# A minibinder against ribosomal protein bL27, side chain by side chain

Our starting design is a helical minibinder of 78 residues, resting against loops and strands of the large ribosomal subunit protein bL27 from Phytoplasma australiense.

Here is the target: ASKKGAGSTRNGRDSHSKRLGAKLSDGQIAKAGSIIYRQRGTKIYPGFNVGLGGDDTLFAKISGIIKYESKRGNRKKVSVYPQ

And here is the starting binder: PNEDAKKLKELLKKEDVDEFLKEFKEIAEKYKTKYGEEFEEIFKEQVEIAKNDPDDKKAALEIMEYYVDEFFKELANQ

In silico complex, binder last:
């Protein structure tokens, strides 16, 4: 496994203890206040009815259906639309 | 209402989430708003996260502060 150890050591950021990434998937129903996506920096931007926390965490401002959407320039956003 | 919001935010700064829930419940009952139960449920979920998930604690506290502001904004608009 020529690259596994070195790549893993160098990256160091895929640890489950950090729990980064999507907490809720496209098409899931979110409750108001639910954490949608954990990130460092704004890899994904807040869309409609989505808030951005101080650590760039995305959360649902209302209950609704989660939609991950593409923006210009390969940017992504996540919105919550009422049911 | 200014003093109540300030009290709740001070509890969040101290990370005293159990006292926060107690105080919010009393505040929501004081104003007799039908929104109080909905907000309380949101806060209960964030408190559980703050107590049980160190990685999400800061985010949960920030979300709670957002909903404190939303609660009093709703109250001011009734």
């Amino acid at each position: 496994a020529s690259k596994k150890g070195a790549g893993s050591t160098r990256n160091g950021r895929d640890s489950h203890s950090k729990r980064l990434g999507a907490k809720l998937s496209d098409g899931q129903i979110a409750k108001a206040g639910s954490i949608i996506y954990r990130q460092r920096g704004t890899k994904i931007y807040p869309g409609f009815n989505v808030g951005l926390g101080g650590d760039d965490t995305l959360f649902a401002k209302i209950s609704g259906i989660i939609k991950y959407e593409s923006k210009r320039g390969n940017r992504k956003k996540v919105s919550v639309y009422p049911q | 209402p200014n003093e109540d919001a300030k009290k709740l935010k001070e509890l969040l700064k101290k990370e005293d989430v159990d006292e926060f829930l107690k105080e919010f419940k009393e505040i929501a009952e004081k104003y007799k708003t039908k929104y109080g139960e909905e907000f309380e449920e949101i806060f209960k979920e964030q408190v559980e996260i703050a107590k049980n998930d160190p990685d999400d604690k800061k985010a949960a506290l920030e979300i709670m502060e957002y909903y404190v502001d939303e609660f009093f904004k709703e109250l001011a608009n009734q």

Every structure and outcome I describe is a computational prediction, judged at the interface, and none is measured.

From binder helix 3, Ile42 touches target Ala32, Glu45 forms a salt bridge with target Lys31, and Gln46 hydrogen-bonds to the backbone of target Gly33. In the following loop, Asp55 leans on target Lys18 and makes a backbone hydrogen bond with target Arg38.

On helix 4, Asp56 pairs with target Lys23 and Arg38, while Ala59 meets target Thr57. Ile63 covers target Gly33, Ile35 and Phe59, and Tyr66 lies against target Phe59 and Lys61. Tyr67 hydrogen-bonds to the target backbone at Gly33, Ala60 and Lys61. All changes are made in the binder.

## Helix 3 and the neighboring loop

The first mutant combines Glu45→Trp and Asp53→Trp. I'd call it a predicted loser for binding the target. Trp45 lies against target Lys31 and Ser34 but gives up the salt bridge, and position 53 has no lasting contact before or after. The lost charge pair may be the cost.

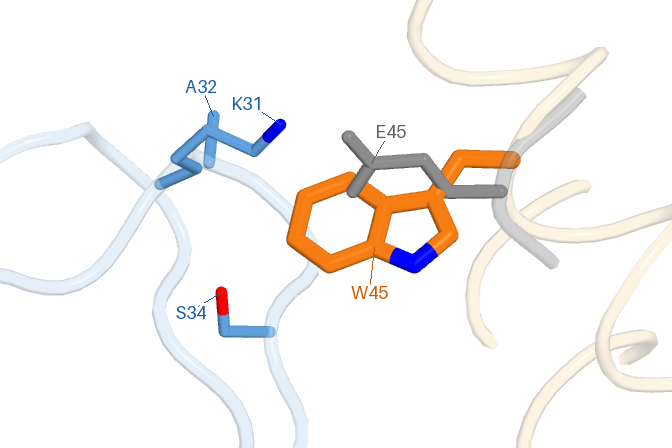
Glu45→Trp near target Lys31, Ala32 and Ser34, with the old side chain gray, the new one orange and the target's residues blue. In every panel, a dashed line is a polar contact in that particular model; the description keeps to bonds found in a majority of the models.

Next come Glu45→Asp, Gln46→Asn and Asp56→Glu. Predicted binding verdict: probably worsened. All three keep their polar partners. Binder Asp55 gains a hydrogen bond to target Ser15, while binder Tyr67 leaves target Ala32, so the contacts offer no clear explanation.

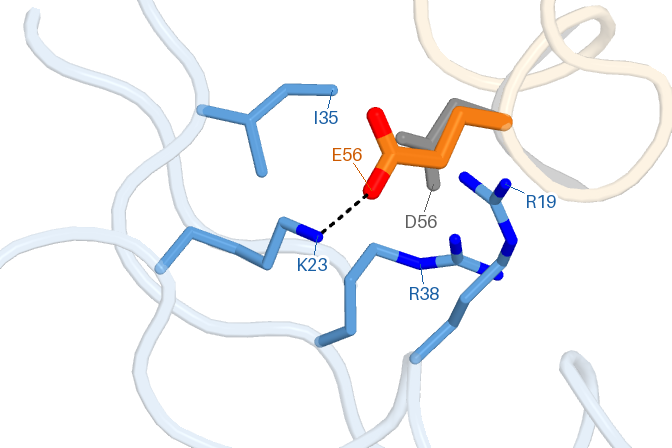
Asp56→Glu beside target Arg19, Lys23, Ile35 and Arg38.

It seems that Glu45→Thr, Gln46→Leu and Asp55→Leu together matter little for predicted binding. Thr45 trades the salt bridge for a hydrogen bond to the backbone of target Ala32, Leu46 touches target Gly33 without bonding, and Leu55 meets target Arg19. Gains and losses may cancel, and we keep the starting design.

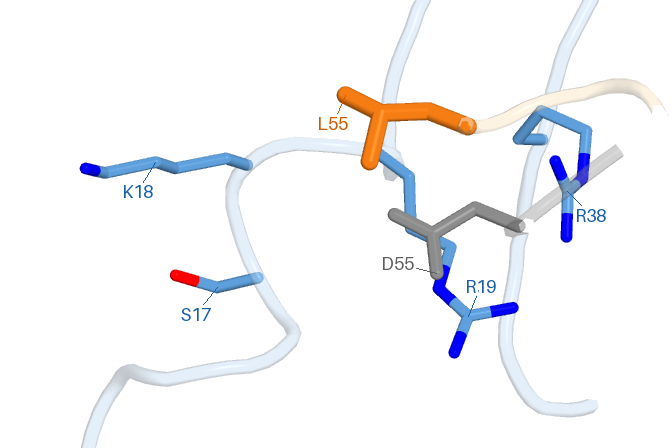
Asp55→Leu with target Ser17, Lys18, Arg19 and Arg38.

Now take Ile42→Met with Asp55→Glu. I'd call this pair a heavy loser for predicted binding. The original residues touch target Ala32, Lys18 and Arg38, but the mutant cannot be placed reliably, so I can't say which longer side chain is responsible.

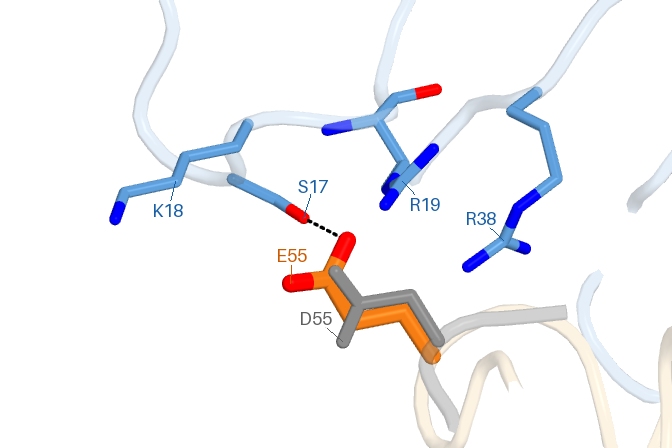
Asp55→Glu with target Ser17, Lys18, Arg19 and Arg38.

## Helices 3 and 4 across the target's face

We turn to Asp55→Gln, Ala59→Tyr and Tyr67→Trp. Computed binding verdict: greatly worsened. No dependable bound arrangement emerges. Bigger rings might crowd target Thr57 and the backbone that binder Tyr67 normally bonds to, but that is an inference.

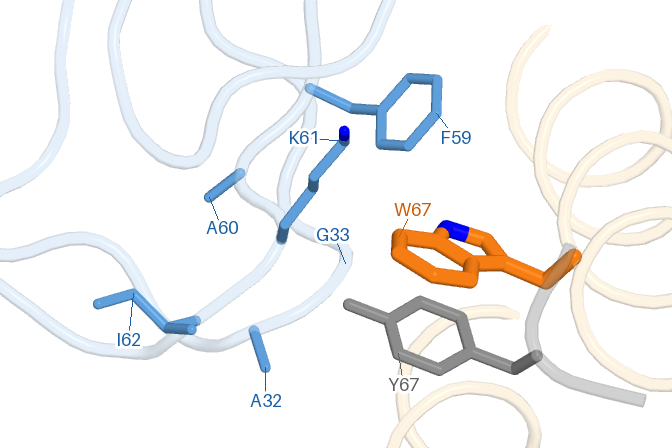
Tyr67→Trp among target Ala32, Gly33, Phe59, Ala60, Lys61 and Ile62.

It seems that Glu45→Asp, Gln46→Asn and Glu65→Ala, placed in the starting design, are favorable to predicted binding. This becomes the best design so far. The shorter Asp45 and Asn46 still reach target Lys31 and Gly33, and position 65 has no stable contact either way. The contacts don't explain the gain, and the same shortened pair was probably worse alongside Asp56→Glu.

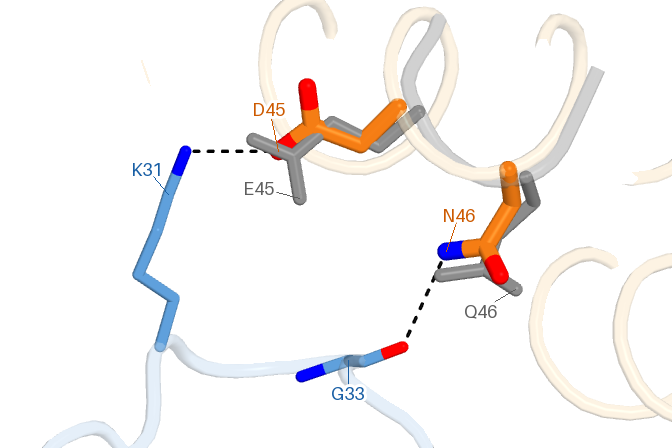
Glu45→Asp and Gln46→Asn facing target Lys31 and Gly33.

Consider Asp56→Arg with Ala59→Glu. I'd call this a loser for modelled binding, by a wide margin. Its position on the target is uncertain. Plausibly, arginine is repelled by target Lys23 and Arg38, the old aspartate's partners, while glutamate fits poorly against target Thr57.

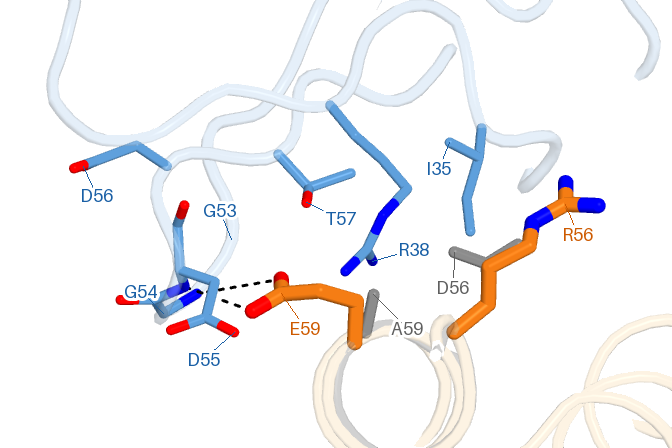
Ala59→Glu and Asp56→Arg near target Ile35, Arg38 and the stretch from Gly53 to Thr57.

Another mutant carries Asp55→Glu, Asp56→Arg and Tyr67→Ala. Predicted binding verdict: much worse. Again there is no trustworthy placement. The charge reversal recurs, and the ring covering target Ala32 and Gly33 is gone, but no single change can take the blame.

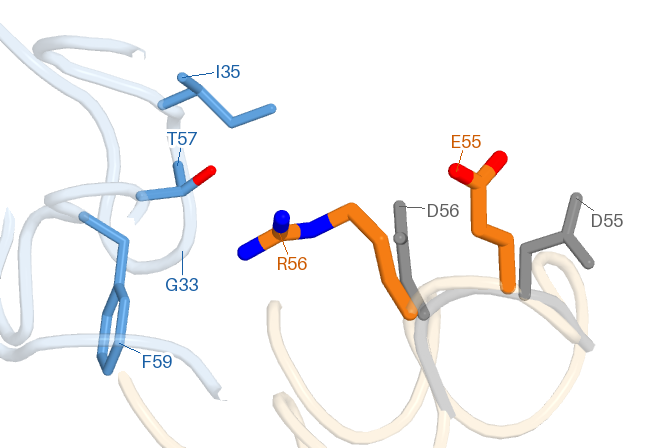
Asp56→Arg and Asp55→Glu, with the old binder overlaid on the new pose, near target Gly33, Ile35, Thr57 and Phe59.

It seems that Asp56→Glu and Tyr67→Phe, placed in the best design so far, are slightly favorable to predicted binding, and both carry forward. Glu56 keeps the salt bridges and also lies along target Arg38. Phe67 loses tyrosine's hydrogen bonds but nestles against target Phe59 and Lys61 as well as Ala32 and Gly33. Broader nonpolar contact may make up for the missing hydroxyl.

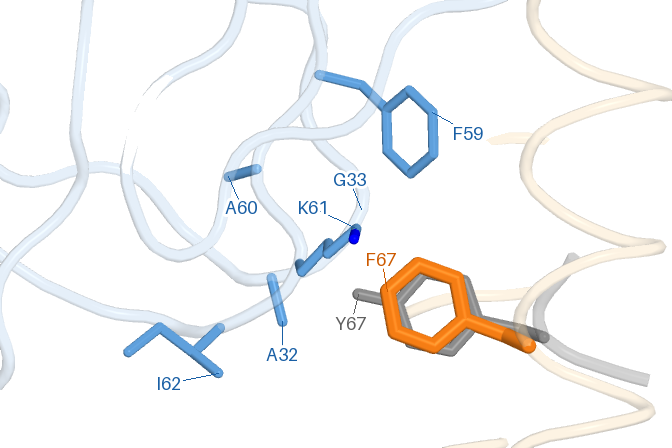
Tyr67→Phe among target Ala32, Gly33, Phe59, Ala60, Lys61 and Ile62.

## Around the target's Gly54 and Lys18 loops

Now we have Glu3→Leu, Thr33→Ala and Glu62→Asp. I'd call these a predicted winner for binding, and all three stay. Binder positions 3 and 33 make no lasting target contact. Asp62 bonds to the backbone of target Gly54, as Glu62 does in the preceding design, and sits near the like-charged target Asp55. Nothing in those contacts accounts for the improvement.

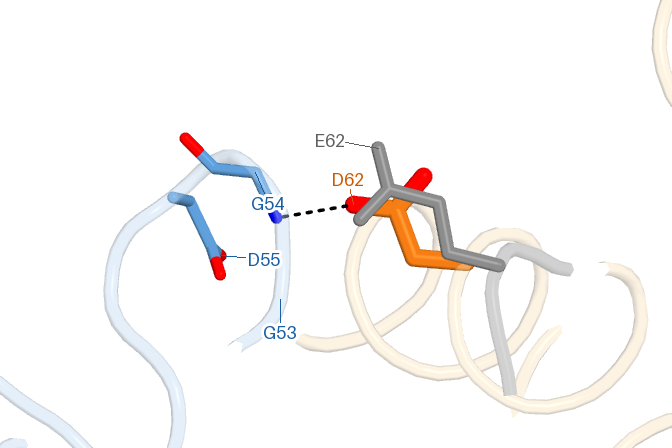
Glu62→Asp beside target Gly53, Gly54 and Asp55.

What about Asn46→Thr with Asp55→Glu? Computed binding verdict: steady, so neither is kept. Thr46 only grazes target Gly33, losing the hydrogen bond, while Glu55 leaves target Lys18 for a salt bridge with target Arg19. These may offset each other. Glutamate at 55 is evidently tolerable in this setting.

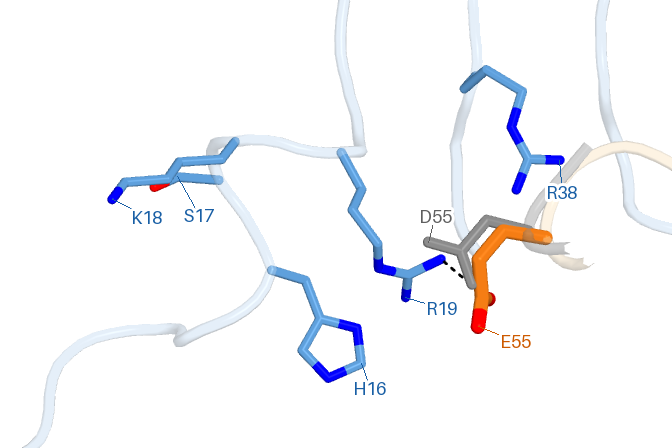
Asp55→Glu with target His16, Ser17, Lys18, Arg19 and Arg38.

It seems that Glu37→Asp, Asp62→Glu and Phe67→Ala are strongly unfavorable to predicted binding. The complex is too uncertain to read new contacts from. I suspect the loss of the ring against target Ala32, Gly33, Phe59 and Lys61, since the earlier Ala67 mutant also fares badly, though neither isolates that change.

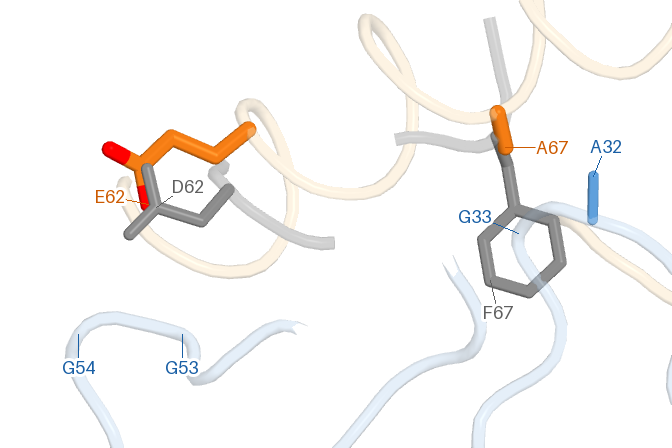
Phe67→Ala and Asp62→Glu, with the old binder overlaid on the new pose, near target Ala32, Gly33, Gly53 and Gly54.

## The target's lysines and arginines

Take Asp55→Trp, Glu56→Phe and Asp62→Gln. I'd call this mutant a loser for modelled binding. Trp55 rests on target Arg19 and Arg38. Phe56 still touches target Ile35 and Arg38 but cannot pair with target Lys23, and Gln62 loses the bond to target Gly54. Aromatic bulk appears a poor substitute for these polar contacts.

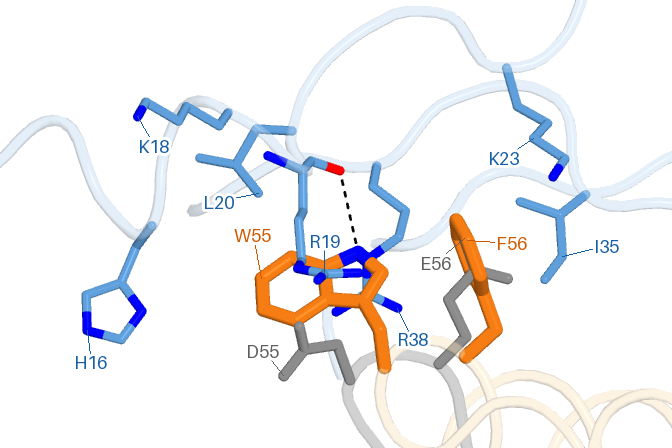
Asp55→Trp and Glu56→Phe among target His16, Lys18, Arg19, Leu20, Lys23, Ile35 and Arg38.

Then there are Asp45→Ser, Glu56→Asp and Asp62→Glu. Predicted binding verdict: about level, and none is adopted. Ser45 lets go of target Lys31, Asp56 pairs with target Lys23 and Arg38, and Glu62 keeps the bond to target Gly54. The bridge from position 45 may be dispensable, or its loss compensated.

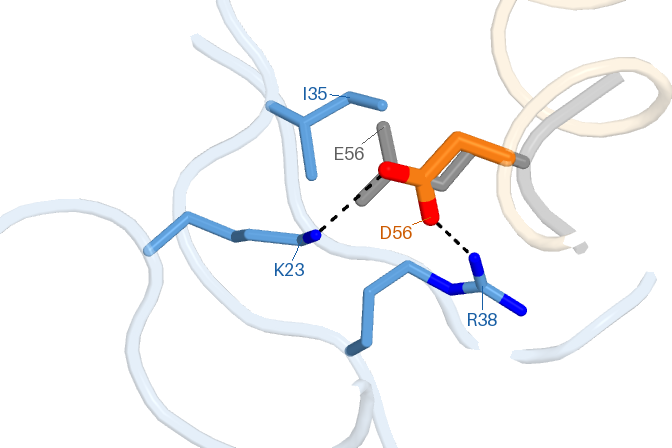
Glu56→Asp beside target Lys23, Ile35 and Arg38.

It seems that Asp45→Glu, Asn46→Gln and Asp55→Lys, placed in the best design so far, are highly unfavorable to predicted binding. Positions 45 and 46 keep their partners. Lys55 leaves target Lys18 to bond with target His16 and brings positive charge near target Arg40, while helix 4 loses some packing. Repulsion is a plausible cause, though the other two changes may contribute.

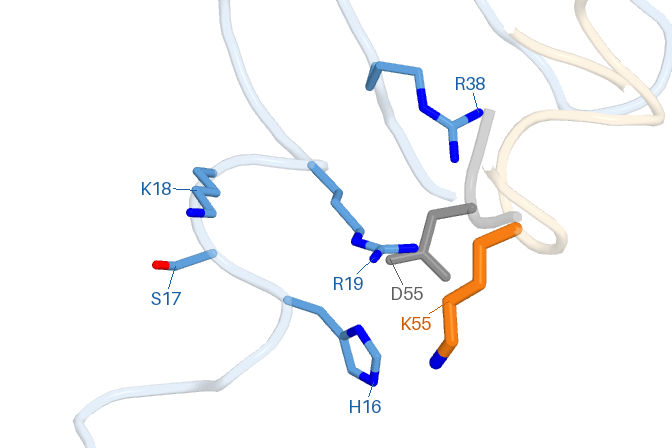
Asp55→Lys with target His16, Ser17, Lys18, Arg19 and Arg38.

## The whole interface

The best design overall carries Glu3→Leu, Thr33→Ala, Glu45→Asp, Gln46→Asn, Asp56→Glu, Glu62→Asp, Glu65→Ala and Tyr67→Phe. Its predicted binding is far better than the start's, and its confidently modelled interface also pairs binder Asp53 with target Arg19.

Here is its sequence: PNLDAKKLKELLKKEDVDEFLKEFKEIAEKYKAKYGEEFEEIFKDNVEIAKNDPDEKKAALDIMAYFVDEFFKELANQ

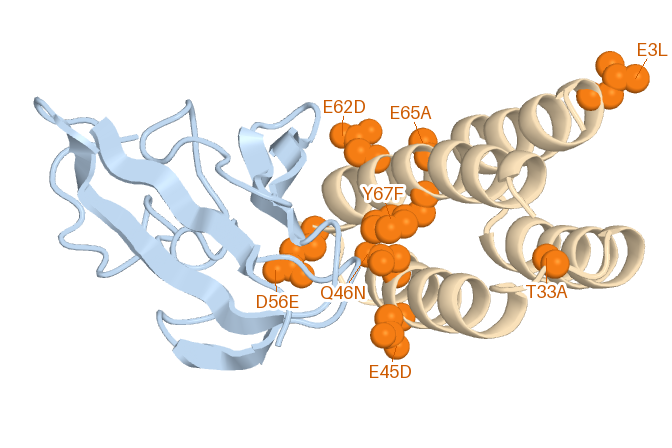
The final complex, with the target pale blue, the binder pale orange and side chains that differ from the start as orange spheres.

So what does this target want? The predictions favor a nonpolar center of binder Ile63, Tyr66 and Phe67 over the target surface around Gly33, Ile35 and Phe59, flanked by binder Ile42 and a small Ala59. Phenylalanine or tyrosine suits position 67.

Around that center, they favor an acid at binder position 56, facing target Lys23 and Arg38. The best design also uses short polar side chains at 45, 46, 55 and 62, though each tolerates some substitution.

They argue against positive charge at binder positions 55 and 56, aromatic rings at both together, large side chains at 59, and alanine or tryptophan at 67. Each of those warnings comes from changes made in combination, so treat it as an inference.